Editing a nanobody against sporulation protein SsgA

A lone tyrosine stands among the mostly acidic and aliphatic side chains of this site on SsgA, a sporulation protein from Pseudonocardiaceae. The binder is a nanobody that meets the site with its CDR1, CDR2 and CDR3 loops. All structures and binding effects here are computed estimates, untested by experiment.

Target sequence: MREEHTEIVMTVTFELVSEHPVPVDVELRYDTRDPFAVYALFEPEGARAVQWILSRDLLADGLIVRTGEGDVRMWPDKENDELVLIEFVTPKGQARFEAHAQDIADFLDTTYEVVLPGGEDQWFDFDAEIERMIAAG

Starting nanobody: QVQLQESGGGLVQPGGSLRLSCAASGTTIRRKIMGWYRQAPGKERELVASIIPFNRTYYAESVEGRFTISRDNVKNTLYLQMNSLKPEDTAMYYCRDVETNSWGQGTQVTVSS

This is the structural model for those sequences.
């Protein structure tokens, strides 16, 4: 188990899919304390920031094939596959964004330099997490 | 300007092997989403294999287990190792840099008995 943790932060621009596309700055954050997850903070102009937690593997798979976990779906755009679509679904509706596939690939590359694909277990202690859940319950 | 040059195609018997190469210039391929595509006469172009950072790969169902995509970051070259070739694999094969939507000119693979 690793003792020193690292945080990687990268701001990218997604485009909200609508009649009048709106660019939205998105801060992608990867923290080795939670090595399976990517935190996406959406900072739309004039609106409250919204955070989503994404699977790092979902981001990788969604660059190539349609993938979805719970409230998040991702797939390459059929006509322009240099773009990917990321859809967030809630009981009240959904929001769909376009992102440049290579921007996400660049972010992933940076995270993989710190925690290789499949190397997440070195940073995450499932046994300690299970012990914490048992003690709380 | 990104330039991609495929090579390694040719005529091969069923069950044979070929290795395709795609030499890249004007870009460094290490961290890029890259792919091999193919098009047979009268058919739509289809994705054969893709690679993203740190060699995470995807394969079309029709080639999984037989083809391997890889890259050599020192030579800045993408490869497709094609084993157990079938007549159905006959097509023009193209290398692609997804970010720039850049394509090579293609290399012909023909599998005939």
């Amino acid at each position: 188990m690793r003792e020193e943790h690292t945080e990687i932060v990268m701001t990218v621009t997604f485009e909200l899919v609508s009649e009048h596309p709106v660019p939205v700055d998105v801060e992608l954050r990867y923290d080795t304390r939670d090595p399976f997850a990517v935190y996406a903070l959406f900072e739309p102009e004039g609106a409250r920031a919204v955070q989503w937690i994404l699977s790092r593997d979902l981001l990788a798979d969604g660059l190539i094939v349609r993938t979805g976990e719970g409230d998040v779906r991702m797939w390459p755009d059929k006509e322009n596959d240099e773009l990917v679509l990321i859809e967030f679904v809630t009981p009240k509706g959904q929001a769909r964004f376009e992102a440049h596939a290579q921007d996400i690939a660049d972010f992933l590359d940076t995270t993989y330099e710190v925690v290789l694909p499949g190397g997440e277990d070195q940073w995450f202690d499932f046994d300690a997490e299970i012990e914490r859940m048992i003690a709380a319950g | 300007q990104v330039q991609l040059q495929e090579s390694g195609g040719g005529l091969v018997q069923p069950g044979g092997s070929l290795r395709l190469s795609c030499a890249a210039s004007g870009t460094t391929i290490r961290r890029k989403i890259m792919g091999w595509y193919r098009q047979a006469p009268g058919k739509e172009r289809e994705l054969v294999a893709s690679i993203i950072p740190f060699n995470r790969t995807y394969y079309a169902e029709s080639v999984e287990g037989r083809f391997t995509i890889s890259r050599d970051n020192v030579k800045n070259t993408l490869y497709l190792q094609m084993n157990s070739l079938k007549p159905e694999d006959t097509a023009m094969y193209y290398c692609r840099d997804v970010e720039t939507n850049s394509w090579g000119q293609g290399t012909q693979v023909t599998v005939s008995s």

Numbering runs sequentially along each chain, not by an antibody scheme. Each variant is made from and compared with the parent sequence, the best design so far.

The binder's Pro53, in CDR2, rests against target Ala105 and Asp109. Is binding stronger or weaker with Pro53→Val?

Prediction: Much weaker, with no reliable bound pose. Proline's ring restricts the backbone and may hold the loop in a shape that fits the target helix.

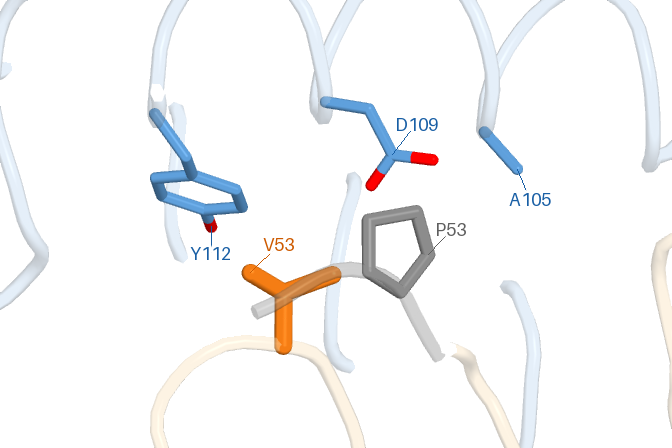
Pro53→Val, with the old side chain gray, the new one orange, and target Ala105, Asp109 and Tyr112 blue. Each close-up shows one of several predicted models, with close polar atoms joined by dashes; the text goes by what most predictions agree on, which may be fewer bonds.

Ser50, also in CDR2, touches target Ile64. What is the binding outcome of Ser50→Phe?

Prediction: A large reduction, and the nanobody cannot be placed with confidence. A phenyl ring probably needs more room than serine occupies.

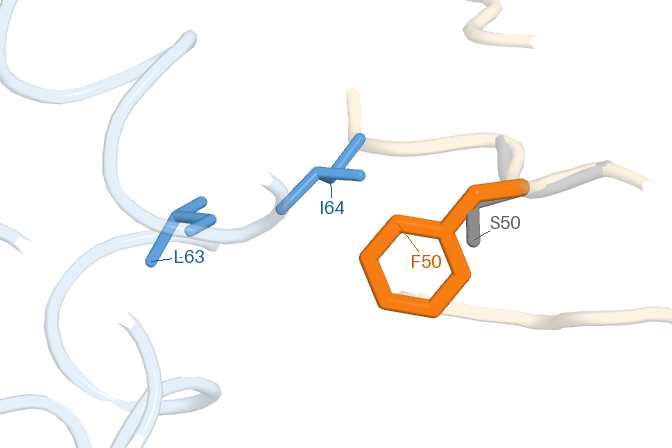
Ser50→Phe laid onto the parent pose, beside target Leu63 and Ile64.

In CDR1, Ile33 nestles against target Leu63, Ala101 and Ala105, and its backbone hydrogen-bonds to Gln102. Should we expect Ile33→Val to improve the binder?

Prediction: No, expect a steep decline, with no dependable complex. Valine is one carbon smaller and may underfill this hydrophobic patch.

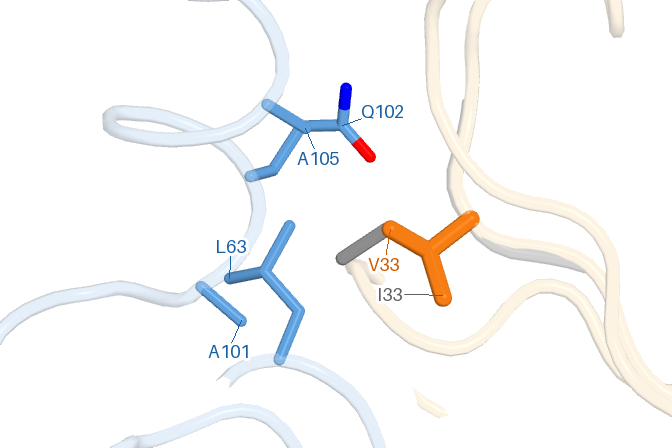
Ile33→Val laid onto the parent pose, with target Leu63, Ala101, Gln102 and Ala105.

Ser50→Val replaces the CDR2 serine beside target Ile64 with a branched, nonpolar residue. Does that make binding stronger or weaker?

Prediction: Far weaker, and the pose is uncertain. Since valine and phenylalanine both fare poorly, the position seems to need serine's small size or its polarity.

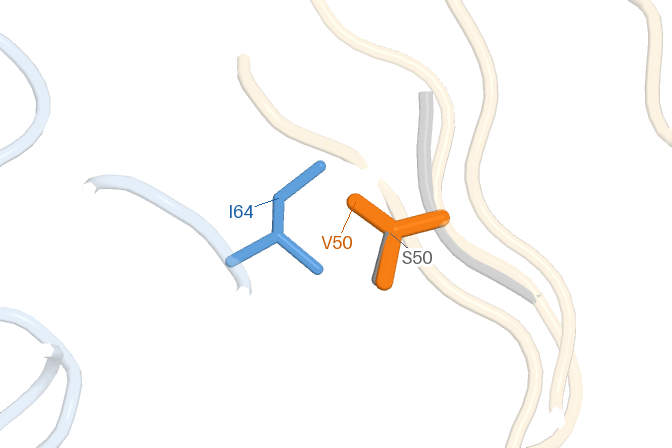
Ser50→Val laid onto the parent pose, next to target Ile64.

What happens to binding with Pro53→Ala, which removes the CDR2 ring lying against target Ala105 and Asp109?

Prediction: It falls sharply, and no convincing pose emerges. Neither alanine nor valine substitutes for proline, suggesting that backbone geometry matters more here than bulk.

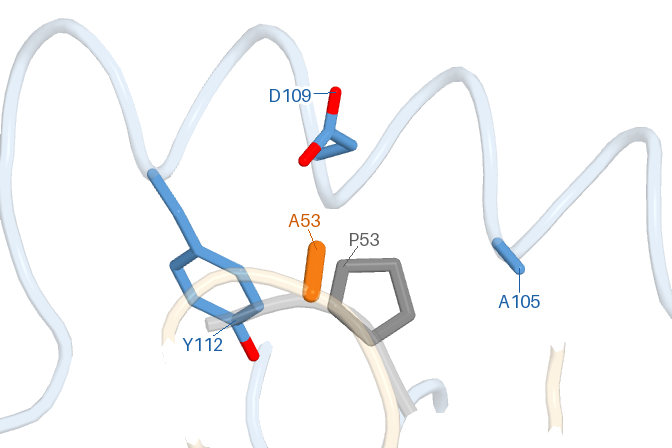
Pro53→Ala, with target Ala105, Asp109 and Tyr112.

Glu99, in CDR3, leans on target Gln102. If we introduce Glu99→Trp, should the binder improve?

Prediction: No, expect a large decline, without a trustworthy pose. The bulky indole may fit poorly at this polar spot, or the lost charge may matter.

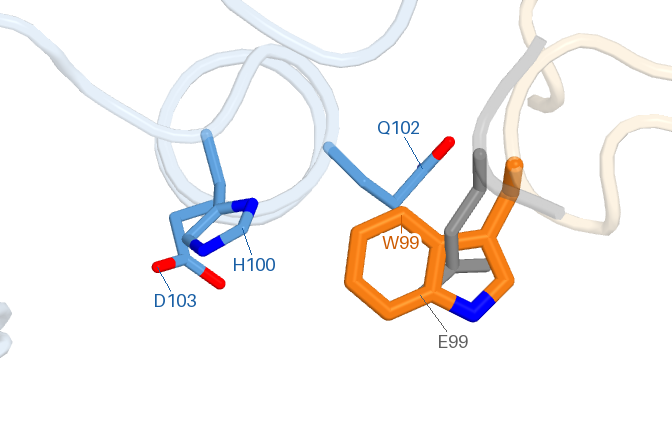
Glu99→Trp, with target His100, Gln102 and Asp103.

Glu99→Gln keeps the shape of the CDR3 residue touching target Gln102 but removes its charge. Stronger or weaker?

Prediction: Much weaker, again with no settled pose. Both replacements remove the carboxylate, which hints that it matters, although the contact with Gln102 does not explain why.

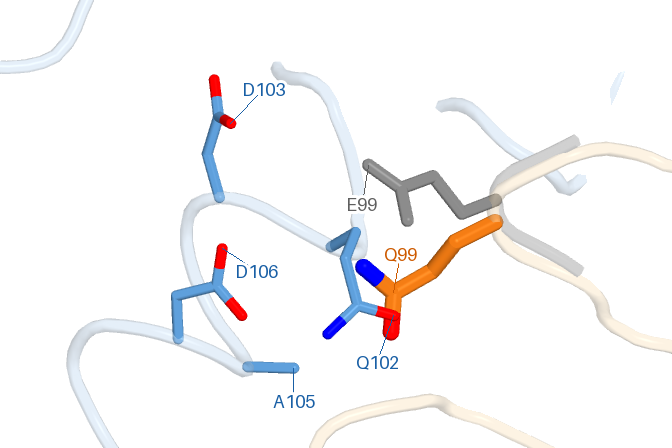
Glu99→Gln laid onto the parent pose, with target Gln102, Asp103, Ala105 and Asp106.

Arg56, in CDR2, forms salt bridges with target Asp57 and Asp61 and touches Ala60. What is the outcome of Arg56→Lys?

Prediction: A large reduction in binding, leaving the complex poorly defined. Lysine keeps the charge, but arginine's broad guanidinium group is probably better at spanning the aspartates.

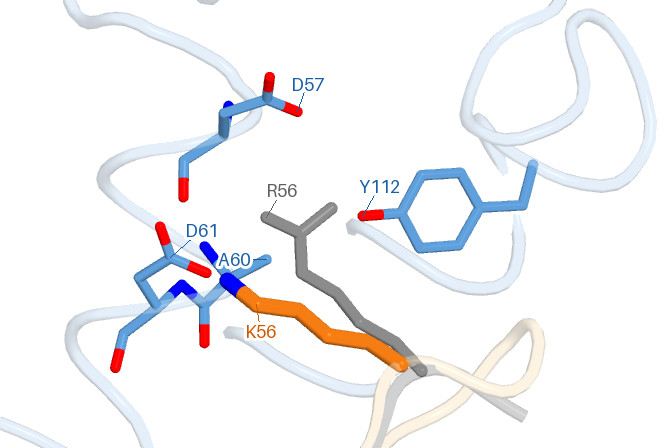
Arg56→Lys laid onto the parent pose, with target Asp57, Ala60, Asp61 and Tyr112.

Arg31, in CDR1, lies against target Asp106 and Asp109, forming a salt bridge with Asp106 while its backbone hydrogen-bonds to Gln102. Should Arg31→Thr improve binding?

Prediction: No, expect a severe decline. Thr31 keeps the backbone bond and the Asp109 contact but loses Asp106. A short, neutral side chain cannot make the salt bridge, which likely accounts for the cost.

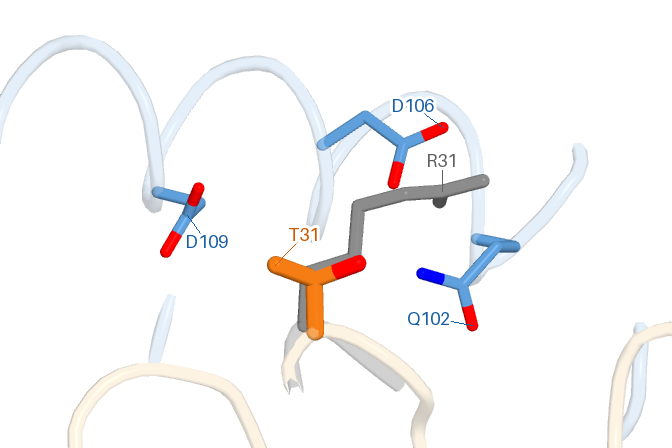
Arg31→Thr, with target Gln102, Asp106 and Asp109.

Phe54, in CDR2, sits against target Tyr112, Glu113, Leu116 and Pro117. Which word fits binding after Phe54→Tyr, stronger or weaker?

Prediction: Weaker by a wide margin, with no reliable placement. The added hydroxyl may crowd the site or be buried without a partner.

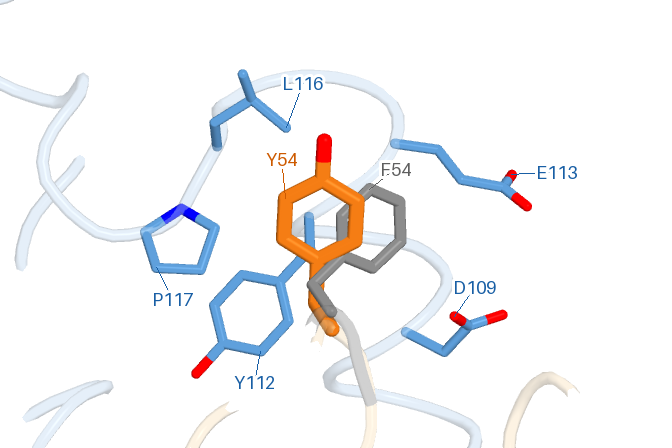
Phe54→Tyr laid onto the parent pose, with target Asp109, Tyr112, Glu113, Leu116 and Pro117.

Phe54→Trp enlarges the same CDR2 ring, which touches target Tyr112, Glu113, Leu116 and Pro117. How does binding respond?

Prediction: It drops steeply, and no credible pose is found. Together with tyrosine, this suggests little room for anything larger than phenylalanine.

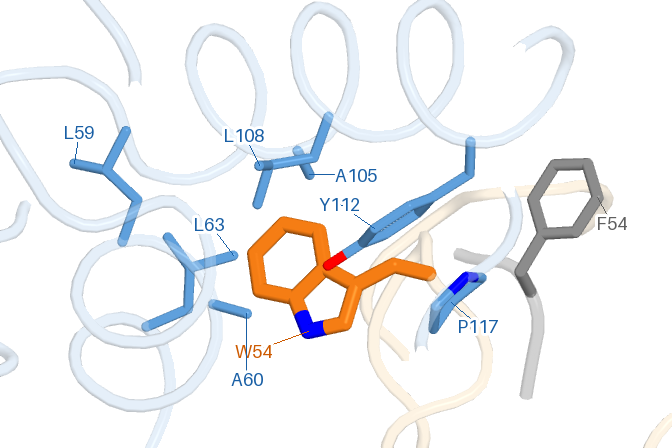
Phe54→Trp laid onto the parent pose, with target residues including Leu59, Leu63, Leu108 and Tyr112.

Arg31→Trp puts an aromatic ring in place of the CDR1 arginine that contacts target Gln102, Asp106 and Asp109. Should we expect an improvement?

Prediction: No, expect a decline. The pose shifts, and Trp31 lies against target Leu116 and Pro117. Binder Arg30 loses its salt bridges to Asp109 and Glu113, while binder Lys32 gains one to Asp109, and binder Ile33 trades Ala101 for Ala60 and Ile64. The new contacts apparently do not repay the lost charge pairing.

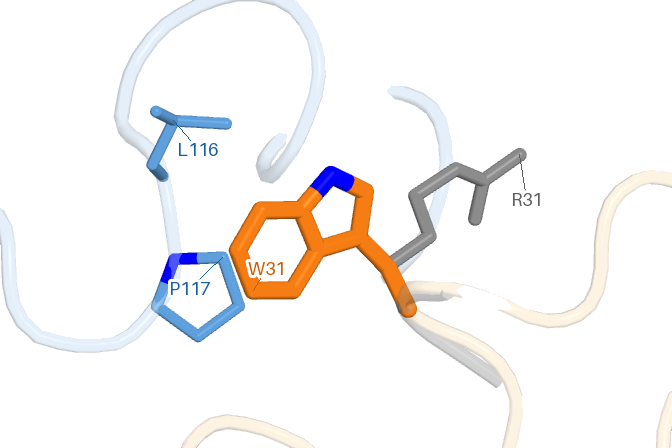
Arg31→Trp, with the old binder laid onto the new pose, beside target Leu116 and Pro117.

Arg96, in CDR3, forms salt bridges with Asp81 and Glu82 in a target loop. Does Arg96→Phe make binding stronger or weaker?

Prediction: Far weaker, with the bound arrangement unresolved. Phenylalanine cannot pair with these acids, so CDR3 probably loses an anchor.

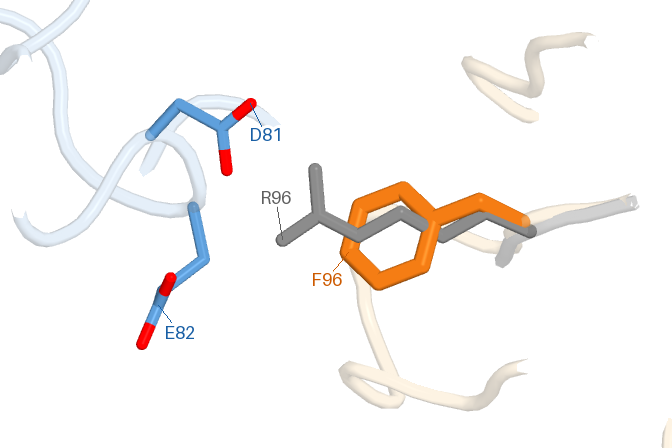
Arg96→Phe laid onto the parent pose, with target Asp81 and Glu82.

Val98, in CDR3, rests against target Glu82. What is the binding outcome of Val98→Arg?

Prediction: A large improvement. Arg98 hydrogen-bonds to the backbone of target Leu63 and Asp81 and lies against Asp81. Its length and hydrogen-bond donors likely let it link the helix and the acidic loop as valine cannot. The edit joins the parent sequence.

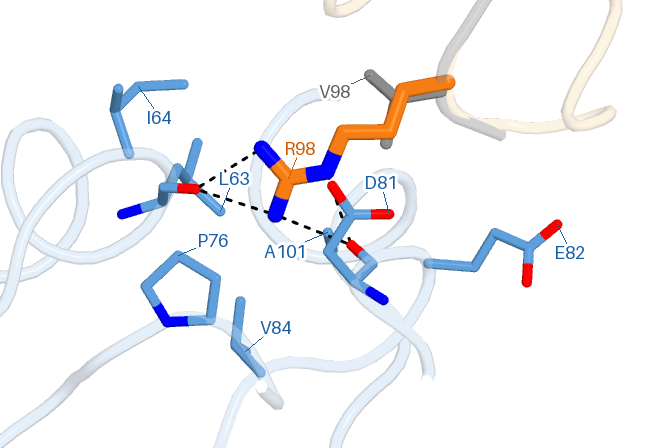
Val98→Arg, with target residues including Leu63, Ile64, Asp81 and Glu82.

With Arg98 in place, the binder's Phe54 touches target Asp109, Tyr112, Glu113, Leu116 and Pro117. If we introduce Phe54→Ala, should binding improve?

Prediction: Yes, an improvement is expected. Ala54 keeps only the Tyr112 and Pro117 contacts, and the binder's Pro53 now also meets Tyr112. A small side chain may let CDR2 settle closer, consistent with the poor showing of larger rings, though those variants lack Arg98. This edit is also carried forward.

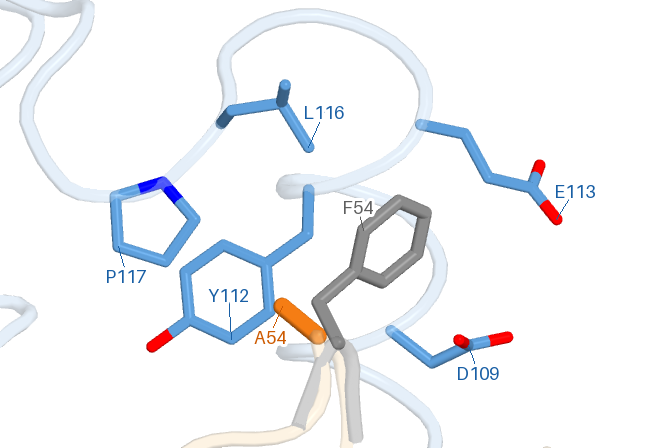
Phe54→Ala, with target Asp109, Tyr112, Glu113, Leu116 and Pro117.

Arg31 in CDR1 still contacts target Gln102 and Asp109 and pairs with Asp106. Is binding stronger or weaker with Arg31→Lys?

Prediction: Neither; about equal. Lys31 retains the backbone bond to Gln102, the Asp106 salt bridge and the Asp109 contact. Set beside threonine and tryptophan, this suggests that positive charge is the main requirement. The parent sequence keeps arginine.

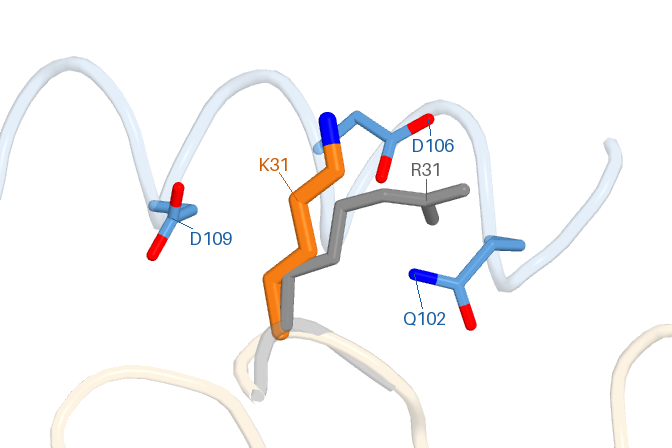
Arg31→Lys, with target Gln102, Asp106 and Asp109.

The best design combines Val98→Arg and Phe54→Ala. Its interface is modelled with confidence, and it is predicted to bind far better than the starting nanobody.

Final sequence: QVQLQESGGGLVQPGGSLRLSCAASGTTIRRKIMGWYRQAPGKERELVASIIPANRTYYAESVEGRFTISRDNVKNTLYLQMNSLKPEDTAMYYCRDRETNSWGQGTQVTVSS

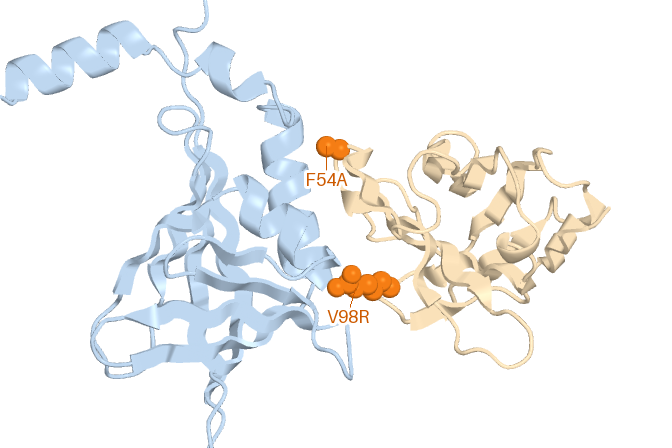
The final complex, with the target pale blue, the binder pale orange, and the side chains from Phe54→Ala and Val98→Arg as orange spheres.

Against this target, the predictions favor positive side chains arranged around a hydrophobic center. Binder Arg30 pairs with target Asp109 and Glu113, Arg31 with Asp106, Arg56 with Asp57 and Asp61, and Arg96 with Asp81, while Arg98 reaches the target backbone at Leu63 and Asp81. Lysine appears adequate at position 31 but not at 56. In the center, binder Ile33 and Ile52 together cover target Ala60, Leu63, Ile64, Ala101 and Ala105, and binder Tyr58 touches Ile64 and hydrogen-bonds to Asp61. The roles of Arg30, Ile52 and Tyr58 rest on modelled contacts alone, since no variant edits them.

The predictions also favor a compact CDR2, with Ser50 beside target Ile64 and with Pro53 and Ala54 against target Tyr112, as well as keeping Glu99 in CDR3. They argue against adding bulk at binder position 50, placing larger rings at 54, replacing Pro53, shortening Ile33, or removing the positive charge at 31 or 96.